Client: Which surface of the target does this antibody Fv cover?

Consultant: It covers a patch of helices, loops and strand residues on an archaeal Roadblock/LAMTOR2 domain-containing protein, with both hydrophobic and positively charged side chains. The structures and binding effects here are a model's presumably sensible estimates, not measurements.

Client: The target sequence is: METKSEKLLSELKKLANVGGIEGSAVVARNGLIIASDLPRDVDERRLGAMSATMMGAVETAAITLNKGTIKRVTAEIEKAILVAMGAGKKAVLVVSASPDANLGMLMVEMEERVKNIMEILGV

The starting design is: VH: EVQLVQSGAEVKKPGSSVKVSCKASGYTKNSLESSWVRQAPGQGLEWMGVILLGFGTTNYAQKFQGRVTITADESTSTAYMELSSLRSEDTAVYYCARDSLDIGLGYGYWGQGTLVTVSS VL: NFMLTQPHSVSESPGKTVTISCTRSSGNILFAPVQWYQQRPGSAPTTVIYEFTKRPSGVPDRFSGSIDSSSNSASLTISGLKTEDEADYYCQSNDNSLQVAVFGGGTKLTVL

Folding the sequences together gives this model.
């Protein structure tokens, strides 16, 4: 029987098939890594901490604006695009992609992965 | 309907260890985390650590690093907290807590607490 | 890491309003949502506010939460005080960089 960890890794591997994706992780809202498919030179603990902090700040902004819940956060960095999507209220899917990645395809694929991730986590 | 039921009170000698259990009854499928919080007599709540249910990842408050071990057995829906090298200042009520689906990052389920007394 | 500072005690008469502050010592209070717990003597805590301002089902609307960014604090306000509100109240937030939860020191509310 496949574990939750194995199921989550399988979902992350599906993202790796989208051109331009460099790595991905499922992060708890407290910053702990639940599952990852990241290059070896990425500090997972720092990525987890950074992702949780970023989502917390943006979610607080959404509360202040009273405009609903966060759908996604997109950050353009000189050599990468970071996209974070909430996977329910307890987790975040974070993806790093090359600046040349097709954002439309990436976002659609991330939405599908988030649905499955939420089911696996029971959120 | 969800209840967290903890093991009974314990009296321990300094230098020994204690292992407190926390069994979930009812439907807790939606909890991601099992956390442990203690409260010394007349004092406030002190967070000790967390385990990600189903994944085994743990993190501990720095104060307890090296002395606390949190584990979980999914087949029995039971989480455990073991604290070693006990001292008199470890006398406290130990609570297990879990997140619930309907209150975001809040602890929606709490056990009844387990009194651990460390007599010098 | 940061601390969450609360007044040690507050008191007020039935029917009145009380506000309990929760001040974060370093970093921005907005970076992680604040929860509030009520603990009656001899009992485990229960959640009365989560994510700064939201009430769990079953919590009366006389409990409300707010944020004051200029003082780097969150607050719990209880209006129409009742004697059953006499309890200890704790704020809590996460320190995401250390991946730990932080509780405030607690506030004892007395209803005279």
């Amino acid at each position: 029987m496949e574990t939750k960890s194995e199921k989550l890794l399988s979902e992350l591997k599906k993202l790796a098939n989208v051109g331009g994706i460099e790595g991905s992780a499922v992060v708890a809202r407290n910053g702990l890594i639940i599952a990852s498919d990241l290059p070896r030179d990425v500090d997972e603990r720092r990525l987890g901490a950074m992702s949780a902090t970023m989502m917390g700040a943006v979610e607080t902004a959404a509360i202040t604006l009273n405009k609903g819940t966060i759908k996604r956060v997109t950050a353009e960095i000189e050599k990468a695009i970071l996209v974070a999507m909430g996977a329910g209220k307890k987790a975040v899917l974070v993806v790093s992609a090359s600046p040349d990645a097709n954002l439309g395809m990436l976002m659609v694929e991330m939405e599908e992965r988030v649905k499955n991730i939420m089911e696996i986590l029971g959120v | 309907e969800v209840q967290l039921v903890q093991s009974g009170a314990e009296v321990k000698k300094p230098g020994s260890s204690v292992k407190v259990s926390c069994k979930a009854s009812g439907y807790t499928k939606n909890s991601l985390e099992s956390s442990w919080v203690r409260q010394a007599p007349g004092q406030g709540l002190e967070w000790m650590g967390v385990i990600l249910l189903g994944f085994g990842t743990t993190n501990y408050a720095q104060k307890f690093q090296g002395r606390v071990t949190i584990t979980a057995d999914e087949s029995t829906s039971t989480a455990y907290m073991e604290l070693s090298s006990l001292r008199s200042e470890d006398t406290a009520v130990y609570y297990c807590a879990r997140d619930s689906l309907d209150i975001g990052l809040g602890y929606g389920y709490w056990g009844q607490g387990t009194l651990v007394t460390v007599s010098s | 890491n940061f601390m969450l500072t609360q007044p040690h005690s507050v008191s007020e008469s039935p029917g009145k309003t009380v506000t309990i502050s929760c001040t974060r010592s370093s970093g921005n209070i907005l970076f992680a949502p604040v929860q509030w717990y009520q603990q009656r003597p001899g009992s485990a805590p229960t959640t009365v506010i989560y994510e700064f301002t939201k009430r769990p089902s079953g919590v009366p609307d006389r409990f409300s939460g707010s944020i004051d960014s200029s003082s780097n604090s969150a607050s719990l306000t209880i209006s129409g005080l009742k004697t059953e509100d006499e309890a200890d109240y704790y704020c809590q937030s996460n320190d995401n960089s250390l991946q730990v939860a932080v509780f405030g020191g607690g506030t004892k509310l007395t209803v005279l």

How do we refer to their residues?

Consultant: H: and L: mark the binder's heavy and light chains, and target residues have no prefix. Numbering is sequential along each chain. Each mutant is compared with the reference, the best design so far.

Client: What does H:p.Leu52Trp do in CDR-H2?

Consultant: Predicted affinity decreases. Leucine rests against the target's Leu32, while tryptophan also reaches Ala28 and Asn30. However, hydrogen bonds from H:Glu33 to Asn30 and from the L:Leu30 backbone to Thr60 disappear. The bulky ring may disturb how both chains sit, and leucine stays.

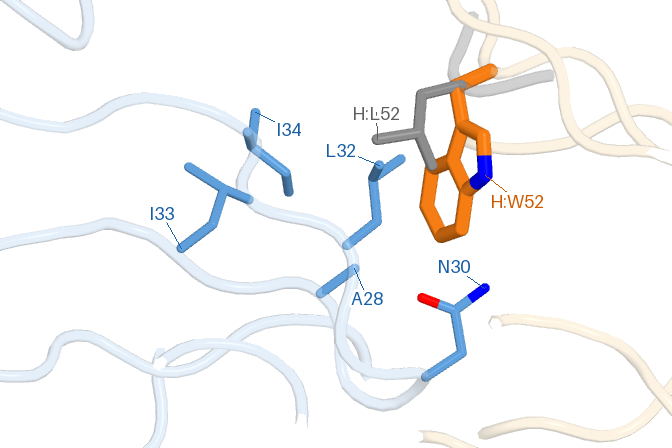
H:p.Leu52Trp is shown with the old side chain in gray, the new one in orange, and target residues including Ala28, Asn30 and Leu32 in blue. The close-ups each come from a single predicted structure, whose polar contacts are dashed; the description keeps to bonds found in a majority of the models.

Client: And H:p.Phe55Tyr, in the same loop?

Consultant: It comes out behind in the prediction. Phenylalanine nestles among Lys4, Ser5, Leu8, Ile34 and Leu121, whereas tyrosine loses Lys4 and Leu121. This largely hydrophobic site probably accommodates the added hydroxyl poorly.

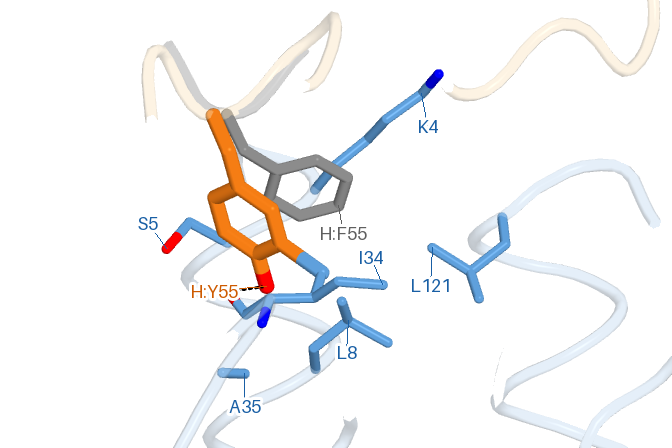
H:p.Phe55Tyr is shown among the target's Lys4, Ser5, Leu8, Ile34 and Leu121.

Client: What about H:p.Asn59Ile in CDR-H2 with H:p.Asp99Gln in CDR-H3?

Consultant: Predicted affinity decreases sharply. Isoleucine keeps asparagine's contact with Leu32, but neutral glutamine only grazes Lys90, where aspartate forms a salt bridge. Losing that charge pair is the likeliest cause, although the substitutions are not tested separately.

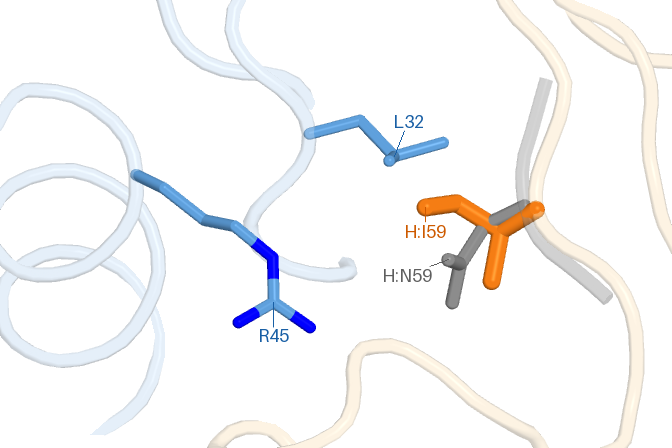
H:p.Asn59Ile appears beside the target's Leu32 and Arg45.

Client: How does H:p.Gly104Thr fare in CDR-H3?

Consultant: This mutant comes out ahead in the prediction and becomes the reference. Glycine hardly reaches Lys89 and Lys90, while threonine lies against both, plausibly filling space beside their long side chains. Elsewhere, H:Leu52 gains Ala28, and H:Thr57 meets Leu32 and hydrogen-bonds to the Ile33 backbone, though H:Leu32 and H:Asp99 lose some packing.

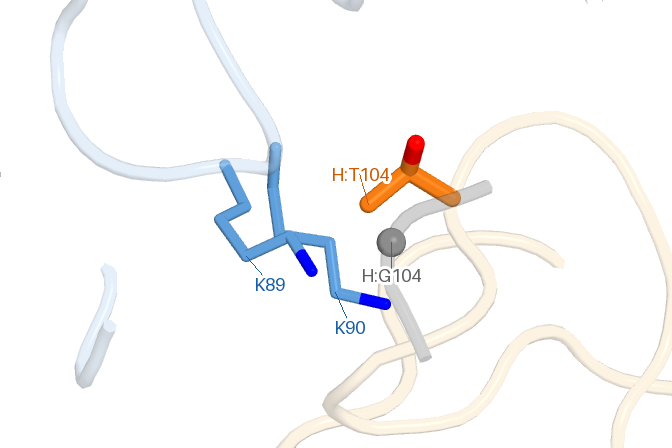
H:p.Gly104Thr is drawn with the target's Lys89 and Lys90.

Client: Suppose that position changes again, through H:p.Thr104Gln, alongside H:p.Thr58Val in CDR-H2?

Consultant: Predicted affinity is about the same, so both threonines stay. Glutamine trades Lys89 and Lys90 for Arg29, and either residue at H:58 only brushes Leu32. New hydrogen bonds, including one from the H:Ile103 backbone to Lys90, may offset what is lost.

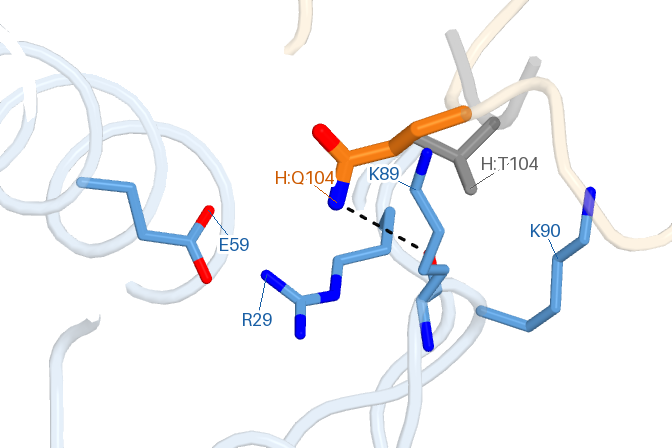
H:p.Thr104Gln is shown with the target's Arg29, Glu59, Lys89 and Lys90.

Client: What happens with H:p.Ser100Asn in CDR-H3?

Consultant: The prediction is essentially level, and the reference stands. Both residues hydrogen-bond to Lys90 through their backbone, which may explain why the side chain matters little. Light-chain contacts gained with Ala57 and Arg29 bring no evident benefit.

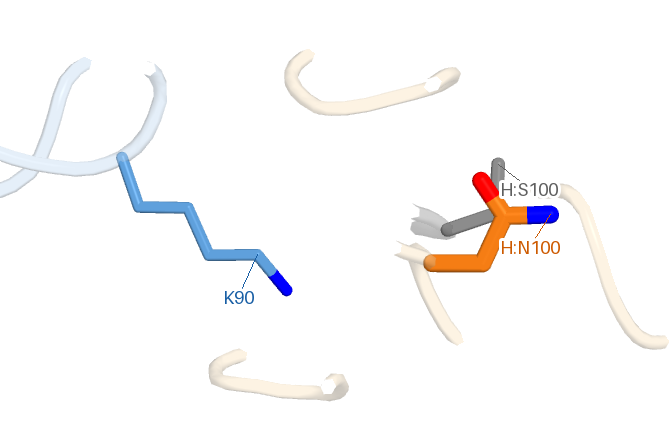
H:p.Ser100Asn appears next to the target's Lys90.

Client: And H:p.Val50Ala in CDR-H2 with H:p.Leu105Pro in CDR-H3?

Consultant: That pair comes out far behind in the prediction. Leucine lies against Arg29 and Asn30, and valine skims Asn30 and Leu32, but neither replacement keeps a steady contact. Hydrogen bonds from H:Thr57 to Ile33 and H:Asp102 to Lys89 also vanish. Proline may both remove packing and distort the loop, though alanine could share the blame.

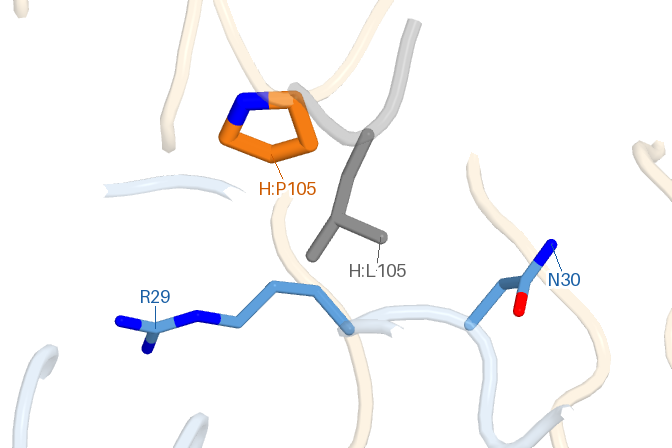
H:p.Leu105Pro is drawn beside the target's Arg29 and Asn30.

Client: What if H:p.Ser100Asn is paired with L:p.Asn96Leu in CDR-L3?

Consultant: Predicted affinity increases, and both substitutions enter the reference. Leucine keeps the contacts with Asn30 and Ala52 and adds Thr53, while H:100 retains its backbone bond to Lys90. H:Ile103 replaces H:Asn30 as another backbone partner of that lysine. Since H:p.Ser100Asn alone changes little, the gain probably depends on leucine, by itself or in combination, perhaps through a closer fit against the helix.

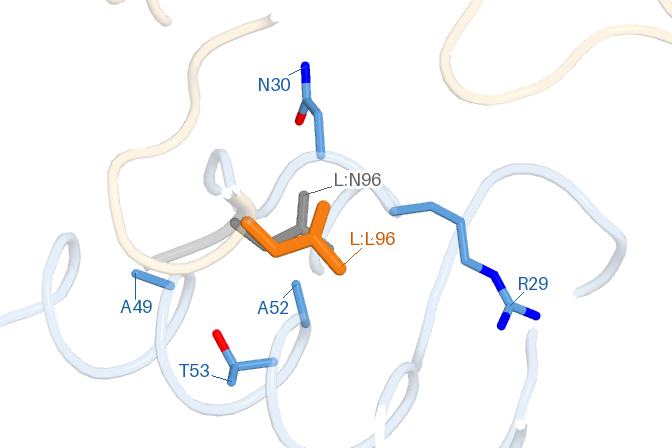
L:p.Asn96Leu is shown with the target's Asn30, Ala52 and Thr53.

Client: How about L:p.Gln99Lys, also in CDR-L3?

Consultant: It lowers predicted affinity. Glutamine hydrogen-bonds to the backbones of Gly31 and Arg45. Lysine still touches Gly31 and Leu32, but loses those bonds and the Ala49 contact. A neutral amide seems better suited here than a positive charge near Arg45.

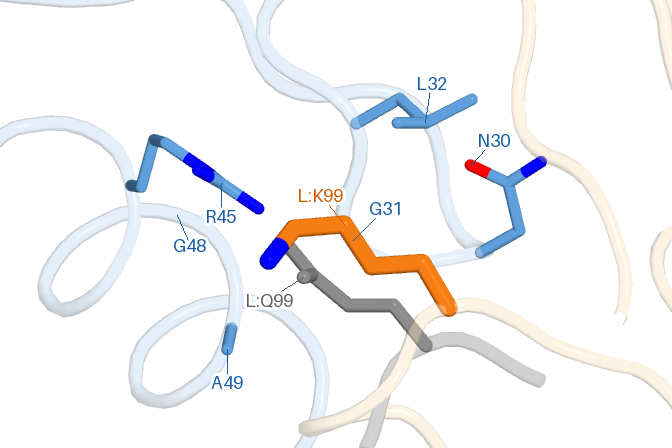
L:p.Gln99Lys appears among the target's Gly31, Leu32, Arg45 and Ala49.

Client: What comes of H:p.Thr58Ala with L:p.Leu96Ser?

Consultant: The prediction shows roughly a tie, so neither is kept. The backbone bond from H:58 to Arg45 is lost, but H:Asn59 bonds to that arginine instead. Serine gives up Thr53 and gains a hydrogen bond to the Arg29 backbone. These exchanges may balance, suggesting that L:96 can contribute through either packing or polar contact.

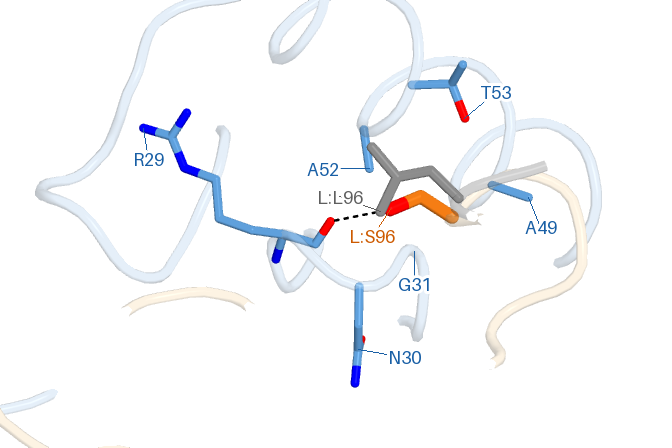
L:p.Leu96Ser is drawn with the target's Arg29, Asn30, Ala52 and Thr53.

Client: Back in CDR-H2, what does H:p.Phe55Thr do?

Consultant: The mutant falls behind in the prediction. Of phenylalanine's partners, threonine retains only Ile34, and nearby H:Thr57 and H:Thr58 lose their hydrogen bonds to the target. Together with the tyrosine result, this suggests a site suited to a large, fully nonpolar side chain.

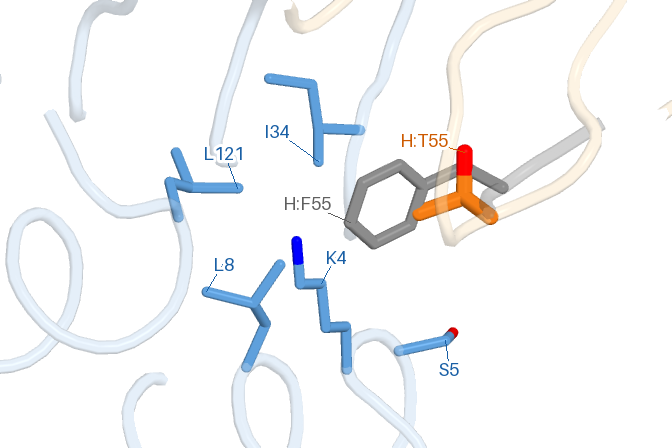
H:p.Phe55Thr is shown near the target's Lys4, Ser5, Leu8, Ile34 and Leu121.

Client: And H:p.Gly54Asp in CDR-H2 with L:p.Phe31Ser in CDR-L1?

Consultant: Together they increase predicted affinity and are carried forward. Glycine only skims Ser5, whereas aspartate lies against Lys4 and forms a salt bridge. On the light chain, phenylalanine's contact with Ala57 gives way to serine's faint touch on Gly56. The new charge pair is a plausible explanation, but removing the ring could also contribute.

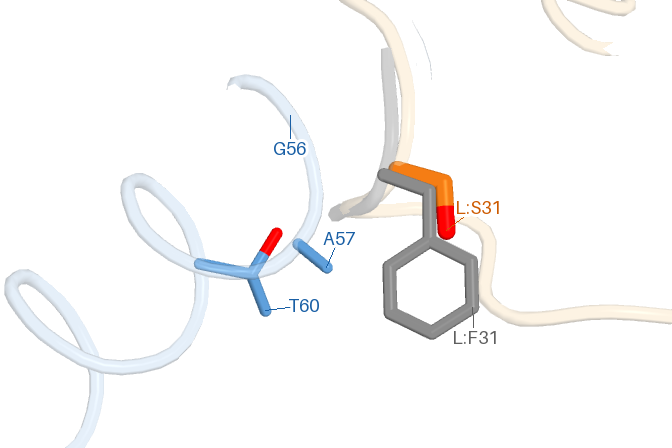
L:p.Phe31Ser appears beside the target's Gly56, Ala57 and Thr60.

Client: How does H:p.Asp99Pro fare with L:p.Ser97Thr in CDR-L3?

Consultant: Predicted affinity decreases. Proline cannot keep the salt bridge to Lys90, and H:Ile103 loses its backbone bond to that lysine. Serine and threonine at L:97 both make only glancing contact with Ala49 and Thr53. Suspicion again falls on losing the aspartate, though it is not isolated.

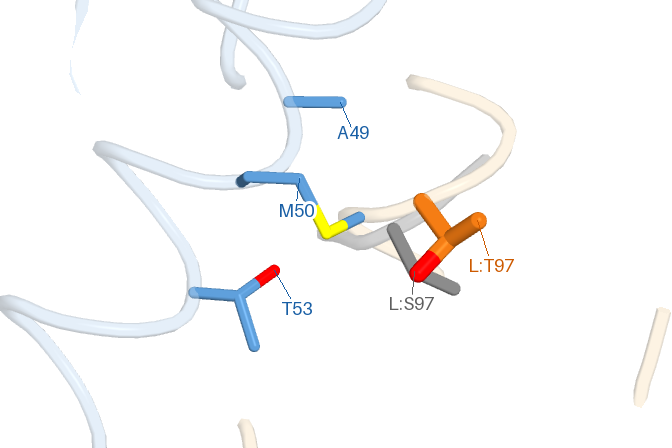
L:p.Ser97Thr is drawn with the target's Ala49, Met50 and Thr53.

Client: What about H:p.Asn100Ser with H:p.Thr104Pro?

Consultant: They come out behind in the prediction, leaving the reference unchanged. Serine preserves the backbone bond to Lys90. Proline still meets Arg29, Lys89 and Lys90, but lacks threonine's hydrogen bond to the Lys89 backbone, and H:Ile103 loses its bond to Lys90. Given the earlier level results with serine versus asparagine at H:100 and with glutamine at H:104, proline's rigidity is a reasonable suspect.

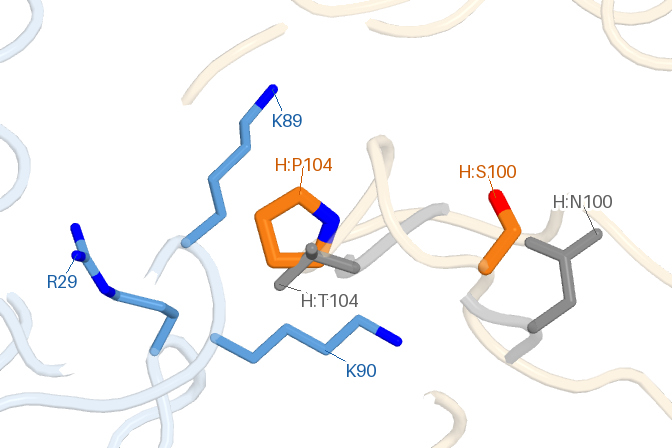
H:p.Thr104Pro and H:p.Asn100Ser are shown with the target's Arg29, Lys89 and Lys90.

Client: Which design is best overall?

Consultant: It is the one carrying H:p.Gly54Asp, H:p.Ser100Asn, H:p.Gly104Thr, L:p.Phe31Ser and L:p.Asn96Leu. It comes out far ahead of the start in the prediction, and its interface is modelled with confidence.

Its sequence is: VH: EVQLVQSGAEVKKPGSSVKVSCKASGYTKNSLESSWVRQAPGQGLEWMGVILLDFGTTNYAQKFQGRVTITADESTSTAYMELSSLRSEDTAVYYCARDNLDITLGYGYWGQGTLVTVSS VL: NFMLTQPHSVSESPGKTVTISCTRSSGNILSAPVQWYQQRPGSAPTTVIYEFTKRPSGVPDRFSGSIDSSSNSASLTISGLKTEDEADYYCQSNDLSLQVAVFGGGTKLTVL

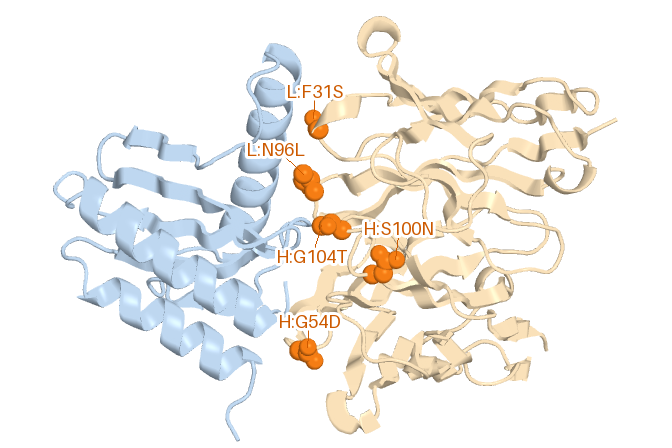
The whole final complex is shown with the target in pale blue, the binder in pale orange, and side chains that differ from the start as orange spheres.

Client: So what does this target want from a binder?

Consultant: In CDR-H2, the predictions favor phenylalanine at H:55 against Leu8, Ile34 and Leu121, and a moderately sized leucine at H:52 against Leu32. They also appear to favor acids facing lysines, with H:Asp99 at Lys90 and H:Asp54 at Lys4, and leucine at H:105 against Arg29 and Asn30, though that evidence comes from paired substitutions.

At H:104, beside Lys89 and Lys90, threonine is preferred to glycine, and glutamine seems tolerated. On the light chain, the predictions favor glutamine at L:99 for its bonds to the target backbone, while L:96 appears to accept either leucine's packing or serine's hydrogen bond.

They argue against tryptophan at H:52, tyrosine or threonine at H:55, and lysine at L:99. Proline at H:99, H:104 or H:105 also looks best avoided, since every mutant carrying one has lower predicted affinity.